# Shaping a nanobody against flagellar protein FlbD

A lone aspartate stands out at this site on the bacterial flagellar protein FlbD. It sits in a loop beside a proline and is the only acidic residue on a surface rich in lysine, arginine and aliphatic side chains. The binder is a 123-residue nanobody, and residues are numbered sequentially along each chain, not by an antibody scheme.

Target sequence: MIRLTRLNGTEFYLNPELIQSVERTPDTVVTLINDKKLVVRESPEVIRERYIEYRRQISQPLFTNQDR

Starting nanobody: QVQLVESGGGLVQAGGSLRLSCAASGSISVIYSKGWYRQAPGKERELVAAIYFSGSTKYADSVKGRFTISRDNAKNTVYLQMNSLKPEDTAVYYCNFRAVESDDDDDRFVDYWGKGTPVTVSS

Folding the sequences together gives this model.
């Protein structure tokens, strides 16, 4: 899960594996794999950084398993 | 519902200045952008200037350096300061507010338009 902020300031957690694309327009629009869209305050770069950190936290070299 | 009310248009000599204002009546949940468009007779409506939620701005090339967009979010108002006006700036100027409306975590844009305020720049 990564934390994001709607334009109105409300926070929510998103499974980043559901992200299809992230566009700057100039504000950020996240398109999900079901084609729903979310307009968020975070930059595309911040979303990328949070996704990388999410992947790091769920992955361990010695215990990498198929069900993570 | 939501109505946009423009003011500040009129007749002005070339080289002069005008300040347009547009205020929203009613409640809009979240504003993605506010902007000004213009349409001269026989031409398509074109973007003049926009200001986005983040504060980023965009201008048509023909007005850069002469026009300045600004906003007052507390009043749901957008302004266009038009300096060094030219006869080719003659048009009807329309205010636009683009809102974000959410339904079941699906965001969509909704556009609101003013009725337009005529601007005439004479030689």
């Amino acid at each position: 899960m990564i934390r994001l902020t709607r334009l109105n300031g409300t926070e929510f957690y998103l499974n980043p594996e559901l992200i299809q694309s992230v566009e700057r327009t100039p504000d950020t629009v996240v398109t999900l794999i079901n084609d729903k869209k979310l307009v968020v305050r975070e930059s595309p770069e911040v979303i990328r950084e949070r996704y990388i950190e999410y992947r790091r936290q769920i992955s361990q070299p010695l215990f990498t398993n198929q069900d993570r | 519902q939501v109505q946009l009310v423009e003011s500040g248009g009129g007749l002005v000599q070339a080289g002069g200045s005008l300040r347009l204002s547009c205020a929203a009546s009613g409640s809009i949940s979240v504003i993605y952008s506010k902007g000004w468009y213009r349409q001269a007779p026989g031409k398509e409506r074109e973007l003049v200037a926009a200001i986005y939620f983040s504060g980023s701005t965009k201008y048509a090339d023909s007005v850069k350096g002469r026009f300045t967009i600004s906003r007052d979010n507390a009043k749901n108002t957008v302004y266009l300061q038009m300096n060094s006006l030219k006869p080719e700036d003659t048009a009807v100027y329309y205010c636009n507010f683009r809102a974000v409306e959410s339904d079941d975590d699906d965001d969509r844009f909704v556009d609101y338009w003013g009725k337009g305020t005529p601007v005439t720049v004479s030689s």

All structures and outcomes here are computed predictions that no experiment has verified. Each candidate is compared with the parent sequence, meaning the best design up to that point.

## 1. Y32L

The binder's Tyr32, in CDR1, hydrogen bonds to target Thr25, including its backbone, and rests against Asp27 and Val39. With Y32L, predicted target binding is diminished. The model cannot place the candidate reliably. Leucine may fit poorly here because it keeps considerable bulk while offering nothing to the polar groups nearby.

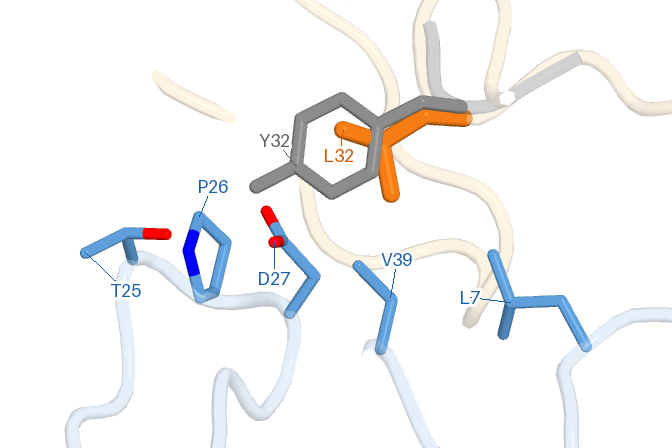
Y32L beside target Thr25, Asp27 and Val39, with the old side chain gray, the new one orange and target residues blue. Throughout, dashed lines are the polar contacts of just the one model drawn; the text counts only contacts that most of the models share.

## 2. S56D + D106T

The binder's Ser56, in CDR2, grazes target Pro26, while Asp106, in CDR3, lies against Lys36 and hydrogen bonds to the backbone of Lys37. Variant S56D + D106T is predicted to preserve affinity, and the parent sequence stays.

Both new residues keep the old contacts, but their neighbors rearrange. The backbones of binder Asp103 and Asp104 bond to target Arg6, and Asp105 settles against Lys36. Meanwhile, Asp104 loses its bonds to Lys36 and Asp105 its salt bridge with Arg6. These gains and losses may cancel.

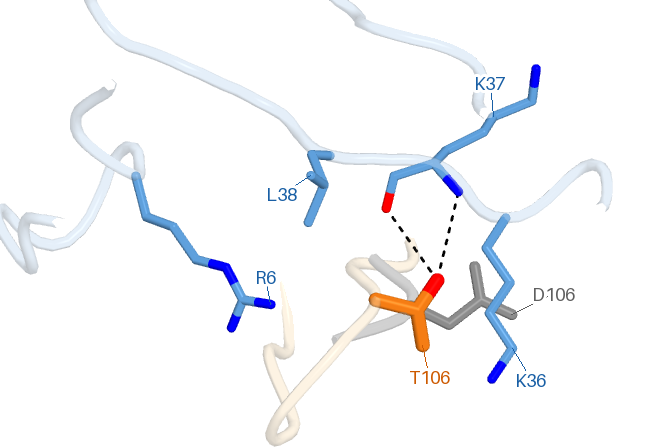
D106T near target Arg6, Lys36, Lys37 and Leu38.

## 3. V100P

The binder's Val100, in CDR3, sits against target Val39. In silico, V100P should lower affinity for the target. No dependable pose emerges. Proline restricts the backbone and removes its amide hydrogen, which could distort CDR3 as well as disturb the valine pairing.

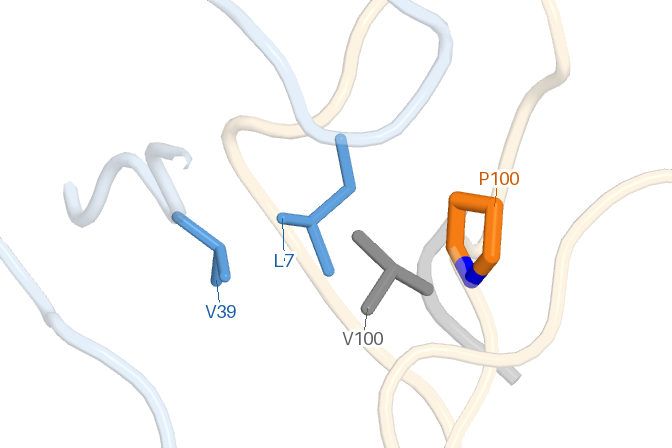
V100P near target Leu7 and Val39.

## 4. F53L + F109H

In CDR2, the binder's Phe53 leans on target Leu7 and Arg41 and bonds through its backbone to Asp27. In CDR3, Phe109 covers target Val39. Relative to the parent sequence, F53L + F109H makes the modelled interaction weaker. The docking becomes uncertain. Both changes plausibly reduce hydrophobic coverage, but their effects cannot be separated.

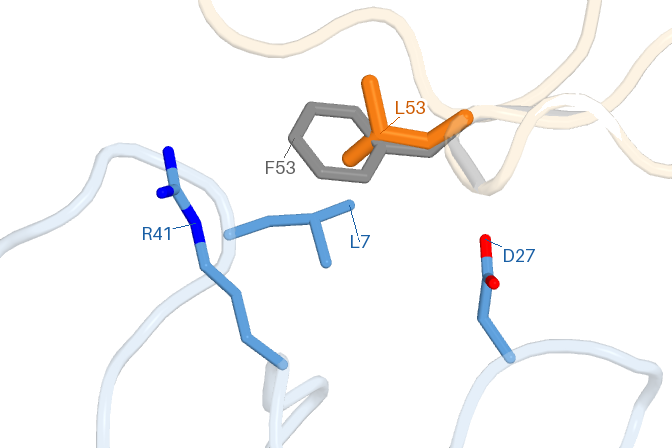
F53L, laid onto the earlier design's pose, near target Leu7, Asp27 and Arg41.

## 5. D103Y

The binder's Asp103, in CDR3, has no lasting contact with the target. D103Y, applied to this nanobody, yields a tighter predicted binder and is carried into the parent sequence. Tyr103 makes no consistent contact either, so the interface does not explain the gain. Removing a charge from a run of aspartates may help the loop settle.

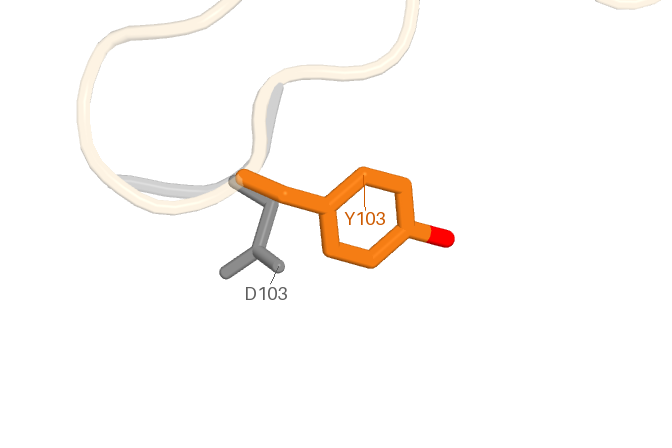
D103Y, with no target residue close enough to be drawn.

## 6. S54N

The binder's Ser54, in CDR2, hydrogen bonds to target Asp27 through both its backbone and its side chain. With S54N, computed target binding is preserved, and the change is not adopted. Asn54 keeps the backbone bond but merely rests its side chain against Asp27, and binder Tyr32 gains packing with Thr25. The serine hydroxyl appears replaceable.

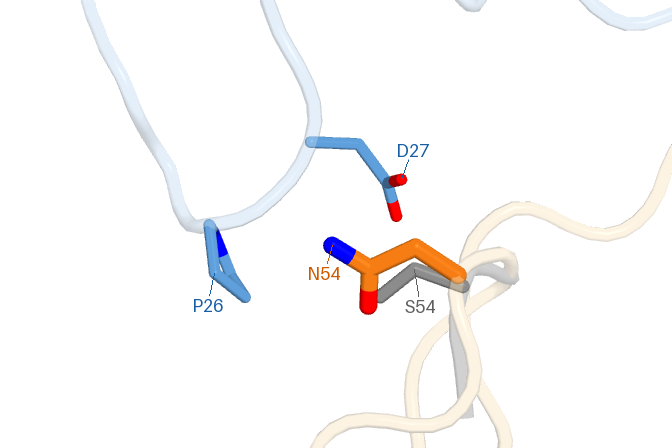
S54N beside target Pro26 and Asp27.

## 7. D106T

The binder's Asp106 still lies against target Lys36 and bonds to the backbone of Lys37. Variant D106T is predicted to lower affinity, and its placement is unreliable. The same change was tolerated in candidate 2, alongside S56D and before D103Y. Its effect therefore seems to depend on the surrounding sequence, perhaps on how much negative charge remains.

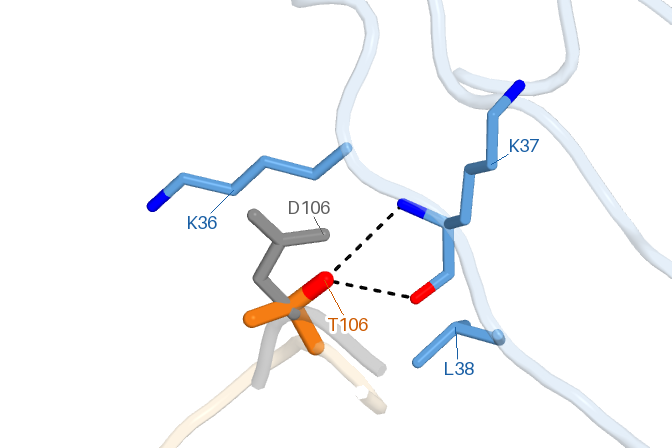
D106T near target Lys36, Lys37 and Leu38.

## 8. Y52H

The binder's Tyr52, in CDR2, lies against target Pro26. In silico, Y52H should sharply lower affinity for the target. The model finds no convincing arrangement. Aromatic faces pair well with proline rings, and the smaller, more polar imidazole probably makes a poor substitute.

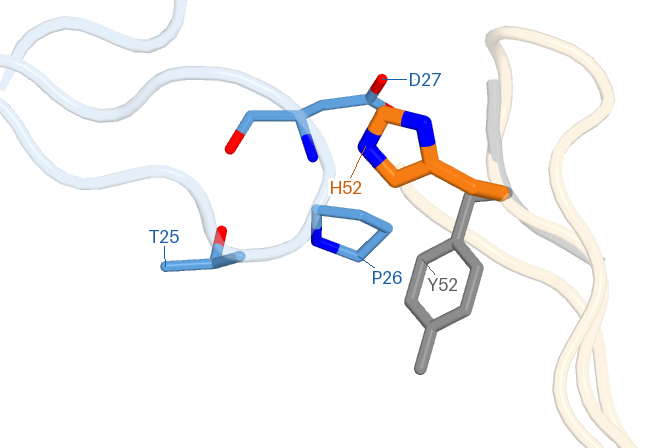
Y52H, laid onto the earlier design's pose, near target Thr25, Pro26 and Asp27.

## 9. D107K

In the current parent sequence, CDR3's Asp107 forms a salt bridge with target Arg6, pairs backbone to backbone with Lys37 and hydrogen bonds to the backbone of Val39. It also fits against Lys37, Leu38 and Val39. Relative to that parent, D107K makes the predicted interaction far weaker. No trustworthy pose remains. Lysine would bring positive charge up to Arg6 and could not accept hydrogen bonds as the carboxylate does.

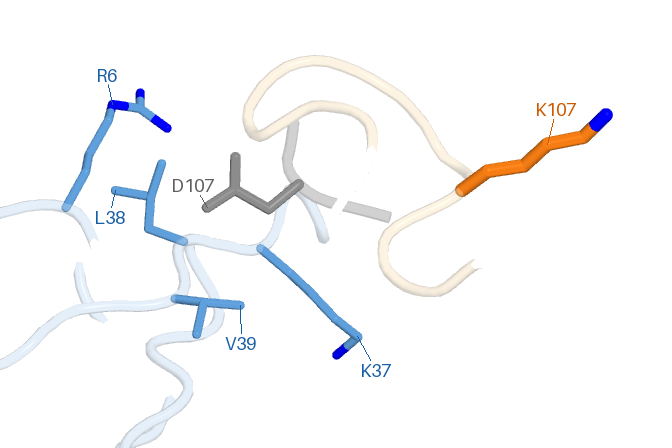
D107K, laid onto the earlier design's pose, near target Arg6, Lys37, Leu38 and Val39.

## 10. D107E

This change keeps the charge with which the binder's Asp107 meets target Arg6, but lengthens the side chain lying along Lys37 to Val39. D107E yields a looser binder in the model. Its position on the target is unresolved. Charge alone seems insufficient: an extra methylene probably pushes the carboxylate out of register with Arg6 and the Val39 backbone.

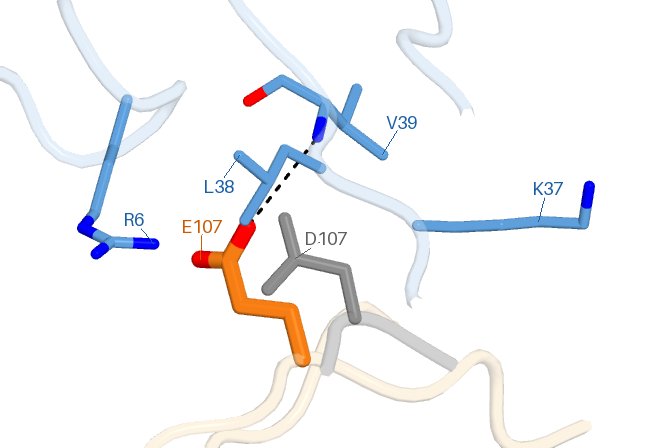
D107E near target Arg6, Lys37, Leu38 and Val39.

## 11. Y52F

Here the binder's Tyr52, whose partner is target Pro26, loses its hydroxyl. With Y52F, predicted target binding is preserved, and the parent sequence keeps tyrosine. Phe52 meets Pro26 in the same way, suggesting that the ring does the work.

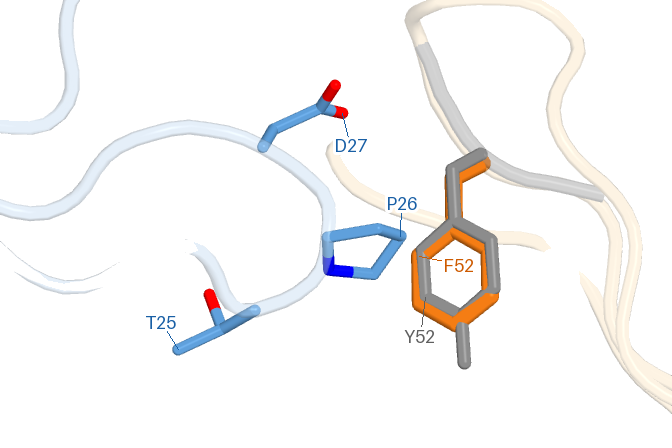
Y52F near target Thr25, Pro26 and Asp27.

## 12. Y52N

A small amide replaces the binder's Tyr52 ring over target Pro26. Variant Y52N is predicted to lower affinity greatly. The complex is left ill defined. As with histidine, a smaller polar group probably cannot cover the proline's nonpolar face.

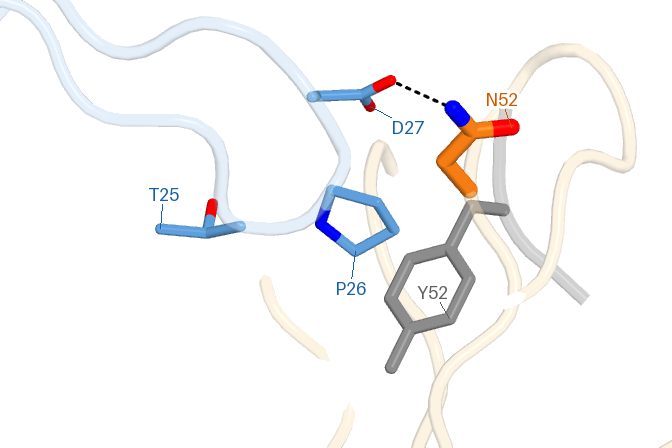
Y52N near target Thr25, Pro26 and Asp27.

## 13. D106Q

A longer, neutral side chain replaces the binder's Asp106, which contacts target Lys36 and the Lys37 backbone. In silico, D106Q should lower affinity for the target. The model settles on no reliable pose. Like threonine in this parent, glutamine may give up attraction to the lysines without adding enough in return.

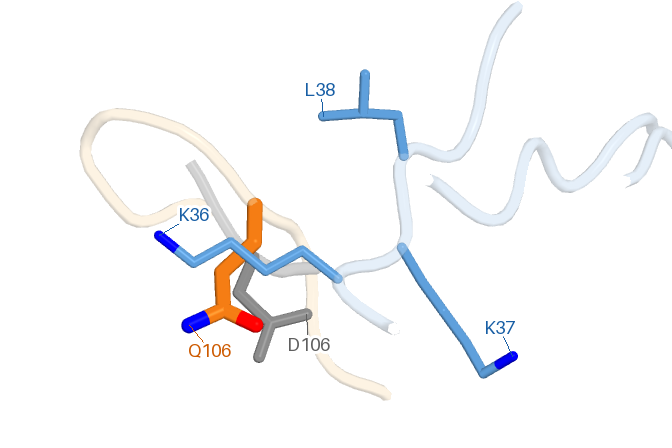
D106Q near target Lys36, Lys37 and Leu38.

## 14. D105T + F109Y

In CDR3, the binder's Asp105 forms a salt bridge with target Arg6, and Phe109 rests on Val39. Relative to the parent sequence, D105T + F109Y makes the computed interaction weaker. The new contacts cannot be read with confidence. Losing the salt bridge is a plausible cost, though the pair does not show which change is responsible.

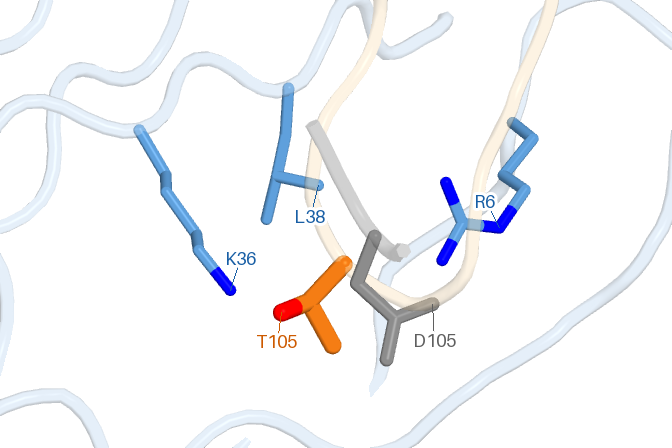
D105T near target Arg6, Lys36 and Leu38.

## 15. Y52I

A branched aliphatic side chain replaces the binder's Tyr52 against target Pro26. Y52I yields a looser predicted binder, with a smaller penalty than histidine or asparagine. Its pose is also uncertain. The series suggests that nonpolar character helps, but that a flat, six-membered aromatic ring suits Pro26 best.

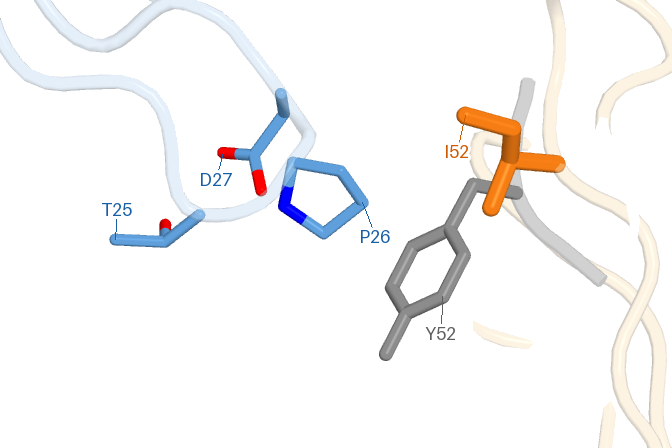
Y52I near target Thr25, Pro26 and Asp27.

## 16. D106Y

A large aromatic residue replaces the binder's Asp106 beside target Lys36 and the Lys37 backbone. With D106Y, predicted target binding is enhanced, and the change joins D103Y in the parent sequence.

Tyr106 stays against Lys36 and trades the Lys37 bond for one from its own backbone to Arg6. The backbone of binder Tyr103 also reaches Arg6, and Tyr32 gains contact with Leu7, while Asp104 loses its backbone bond to Lys36. A broad ring along the lysine's hydrocarbon stem may repay the lost charge in a way that threonine and glutamine cannot.

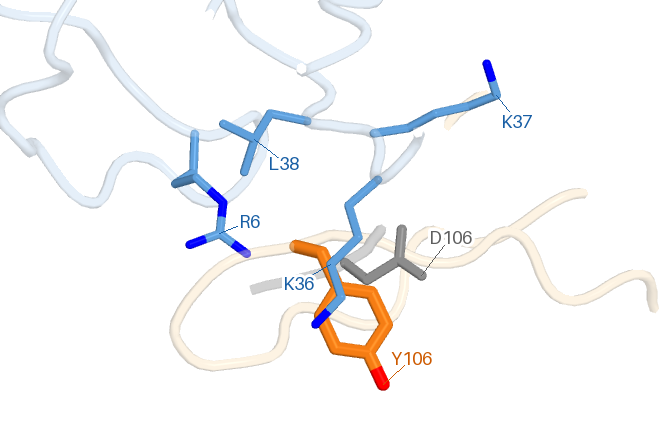
D106Y near target Arg6, Lys36, Lys37 and Leu38.

## 17. F53Y + S54H

The binder's Phe53 now touches target Leu7, and both Phe53 and Ser54 hydrogen bond to Asp27. Variant F53Y + S54H is predicted to lower affinity.

Tyr53 keeps Leu7, and His54 still bonds to and lies against Asp27. However, both backbone bonds to Asp27 disappear, as does the contact between binder Tyr32 and Leu7. The added bulk may displace CDR2, though neither change is tested alone.

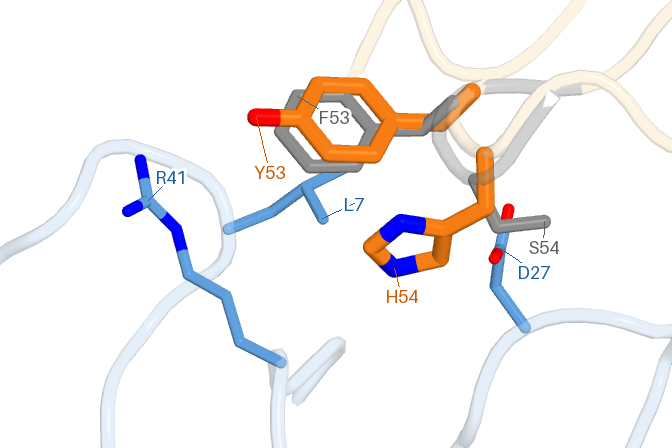
F53Y + S54H near target Leu7, Asp27 and Arg41.

## 18. Y32A + F109Y

The binder's Tyr32 bonds to target Thr25 and touches Leu7, Asp27 and Val39, while Phe109 also sits on Val39. In silico, Y32A + F109Y should raise affinity for the target, and both changes enter the parent sequence.

Ala32 only brushes Leu7 and Asp27, while Tyr109 keeps Val39 and adds a hydrogen bond to Asp27. Binder Asp107 gains packing against Arg6, and Phe53 and Ser54 lose their bonds to Asp27. Alanine may clear room for the new hydroxyl to reach the carboxylate. Since Y32L and D105T + F109Y both fare worse, the two changes may depend on each other, but neither is isolated.

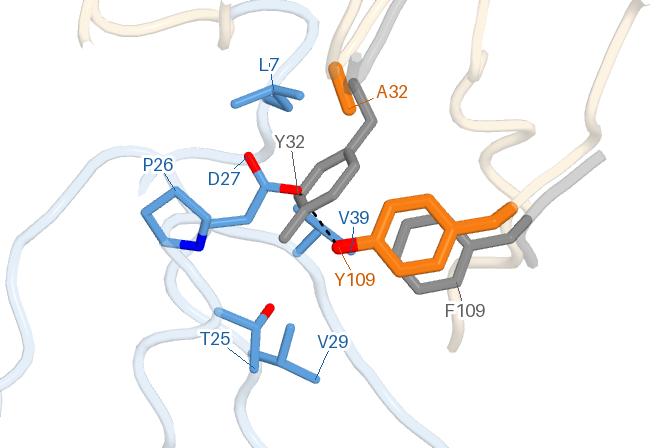
Y32A + F109Y near target Leu7, Thr25, Asp27 and Val39.

## 19. Y103K + D107V

The binder's Tyr103 bonds through its backbone to target Arg6, and Asp107 links Arg6 with the strand from Lys37 to Val39. Y103K + D107V yields a far looser predicted binder, which the model cannot dock reliably. Losing the carboxylate is a likely cause, given the other changes at 107, but a new lysine near Arg6 could contribute too.

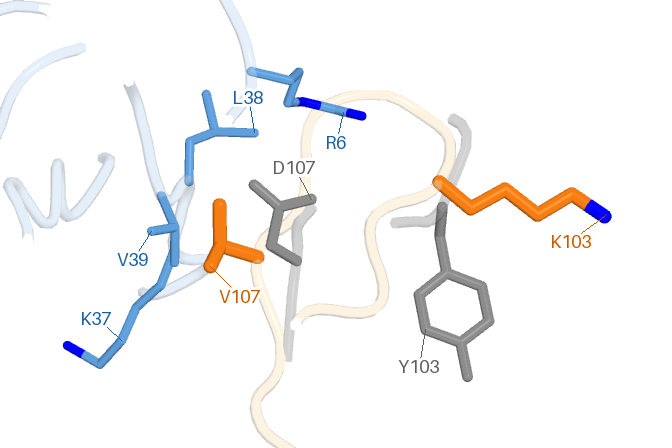
Y103K + D107V, laid onto the earlier design's pose, near target Arg6, Lys37, Leu38 and Val39.

## The resulting design

The best design is candidate 18, which carries Y32A + D103Y + D106Y + F109Y. It is predicted to bind far better than the starting nanobody, although confidence in its interface is only moderate.

Final nanobody: QVQLVESGGGLVQAGGSLRLSCAASGSISVIASKGWYRQAPGKERELVAAIYFSGSTKYADSVKGRFTISRDNAKNTVYLQMNSLKPEDTAVYYCNFRAVESYDDYDRYVDYWGKGTPVTVSS

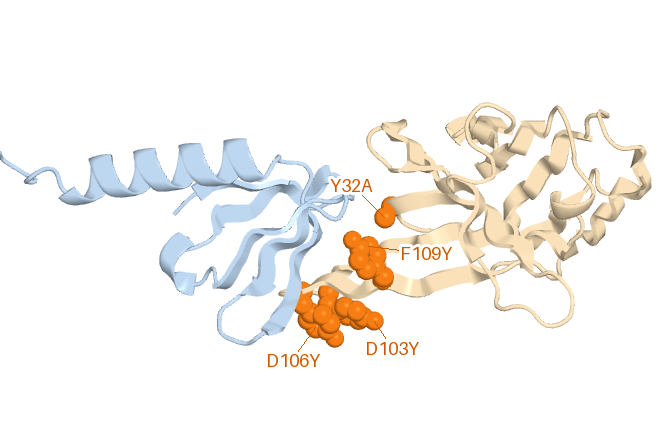
The whole final complex, with the target pale blue, the binder pale orange and side chains that differ from the start as orange spheres.

## What FlbD wants from a binder

The predictions favor two anchors. One is an aspartate at binder position 107, short enough to engage both target Arg6 and the strand from Lys37 to Val39. The other is tyrosine or phenylalanine at 52, covering target Pro26.

Around these, the favored design sets binder Val30 and Phe53 against target Leu7, and Val100 and Tyr109 against Val39. Tyr109 also bonds to target Asp27 when paired with alanine at 32. CDR3 need not be uniformly acidic: tyrosines are favored at 103 and 106, while the retained Asp105 ends up in a salt bridge with target Lys36.

The predictions disfavor lengthening or reversing the charged side chain at 107, smaller polar or aliphatic residues at 52, proline at 100, leucine at 32, and threonine or glutamine alone at 106. Enlarging 53 and 54 together is also best avoided, as is replacing both phenylalanines at 53 and 109 with smaller residues.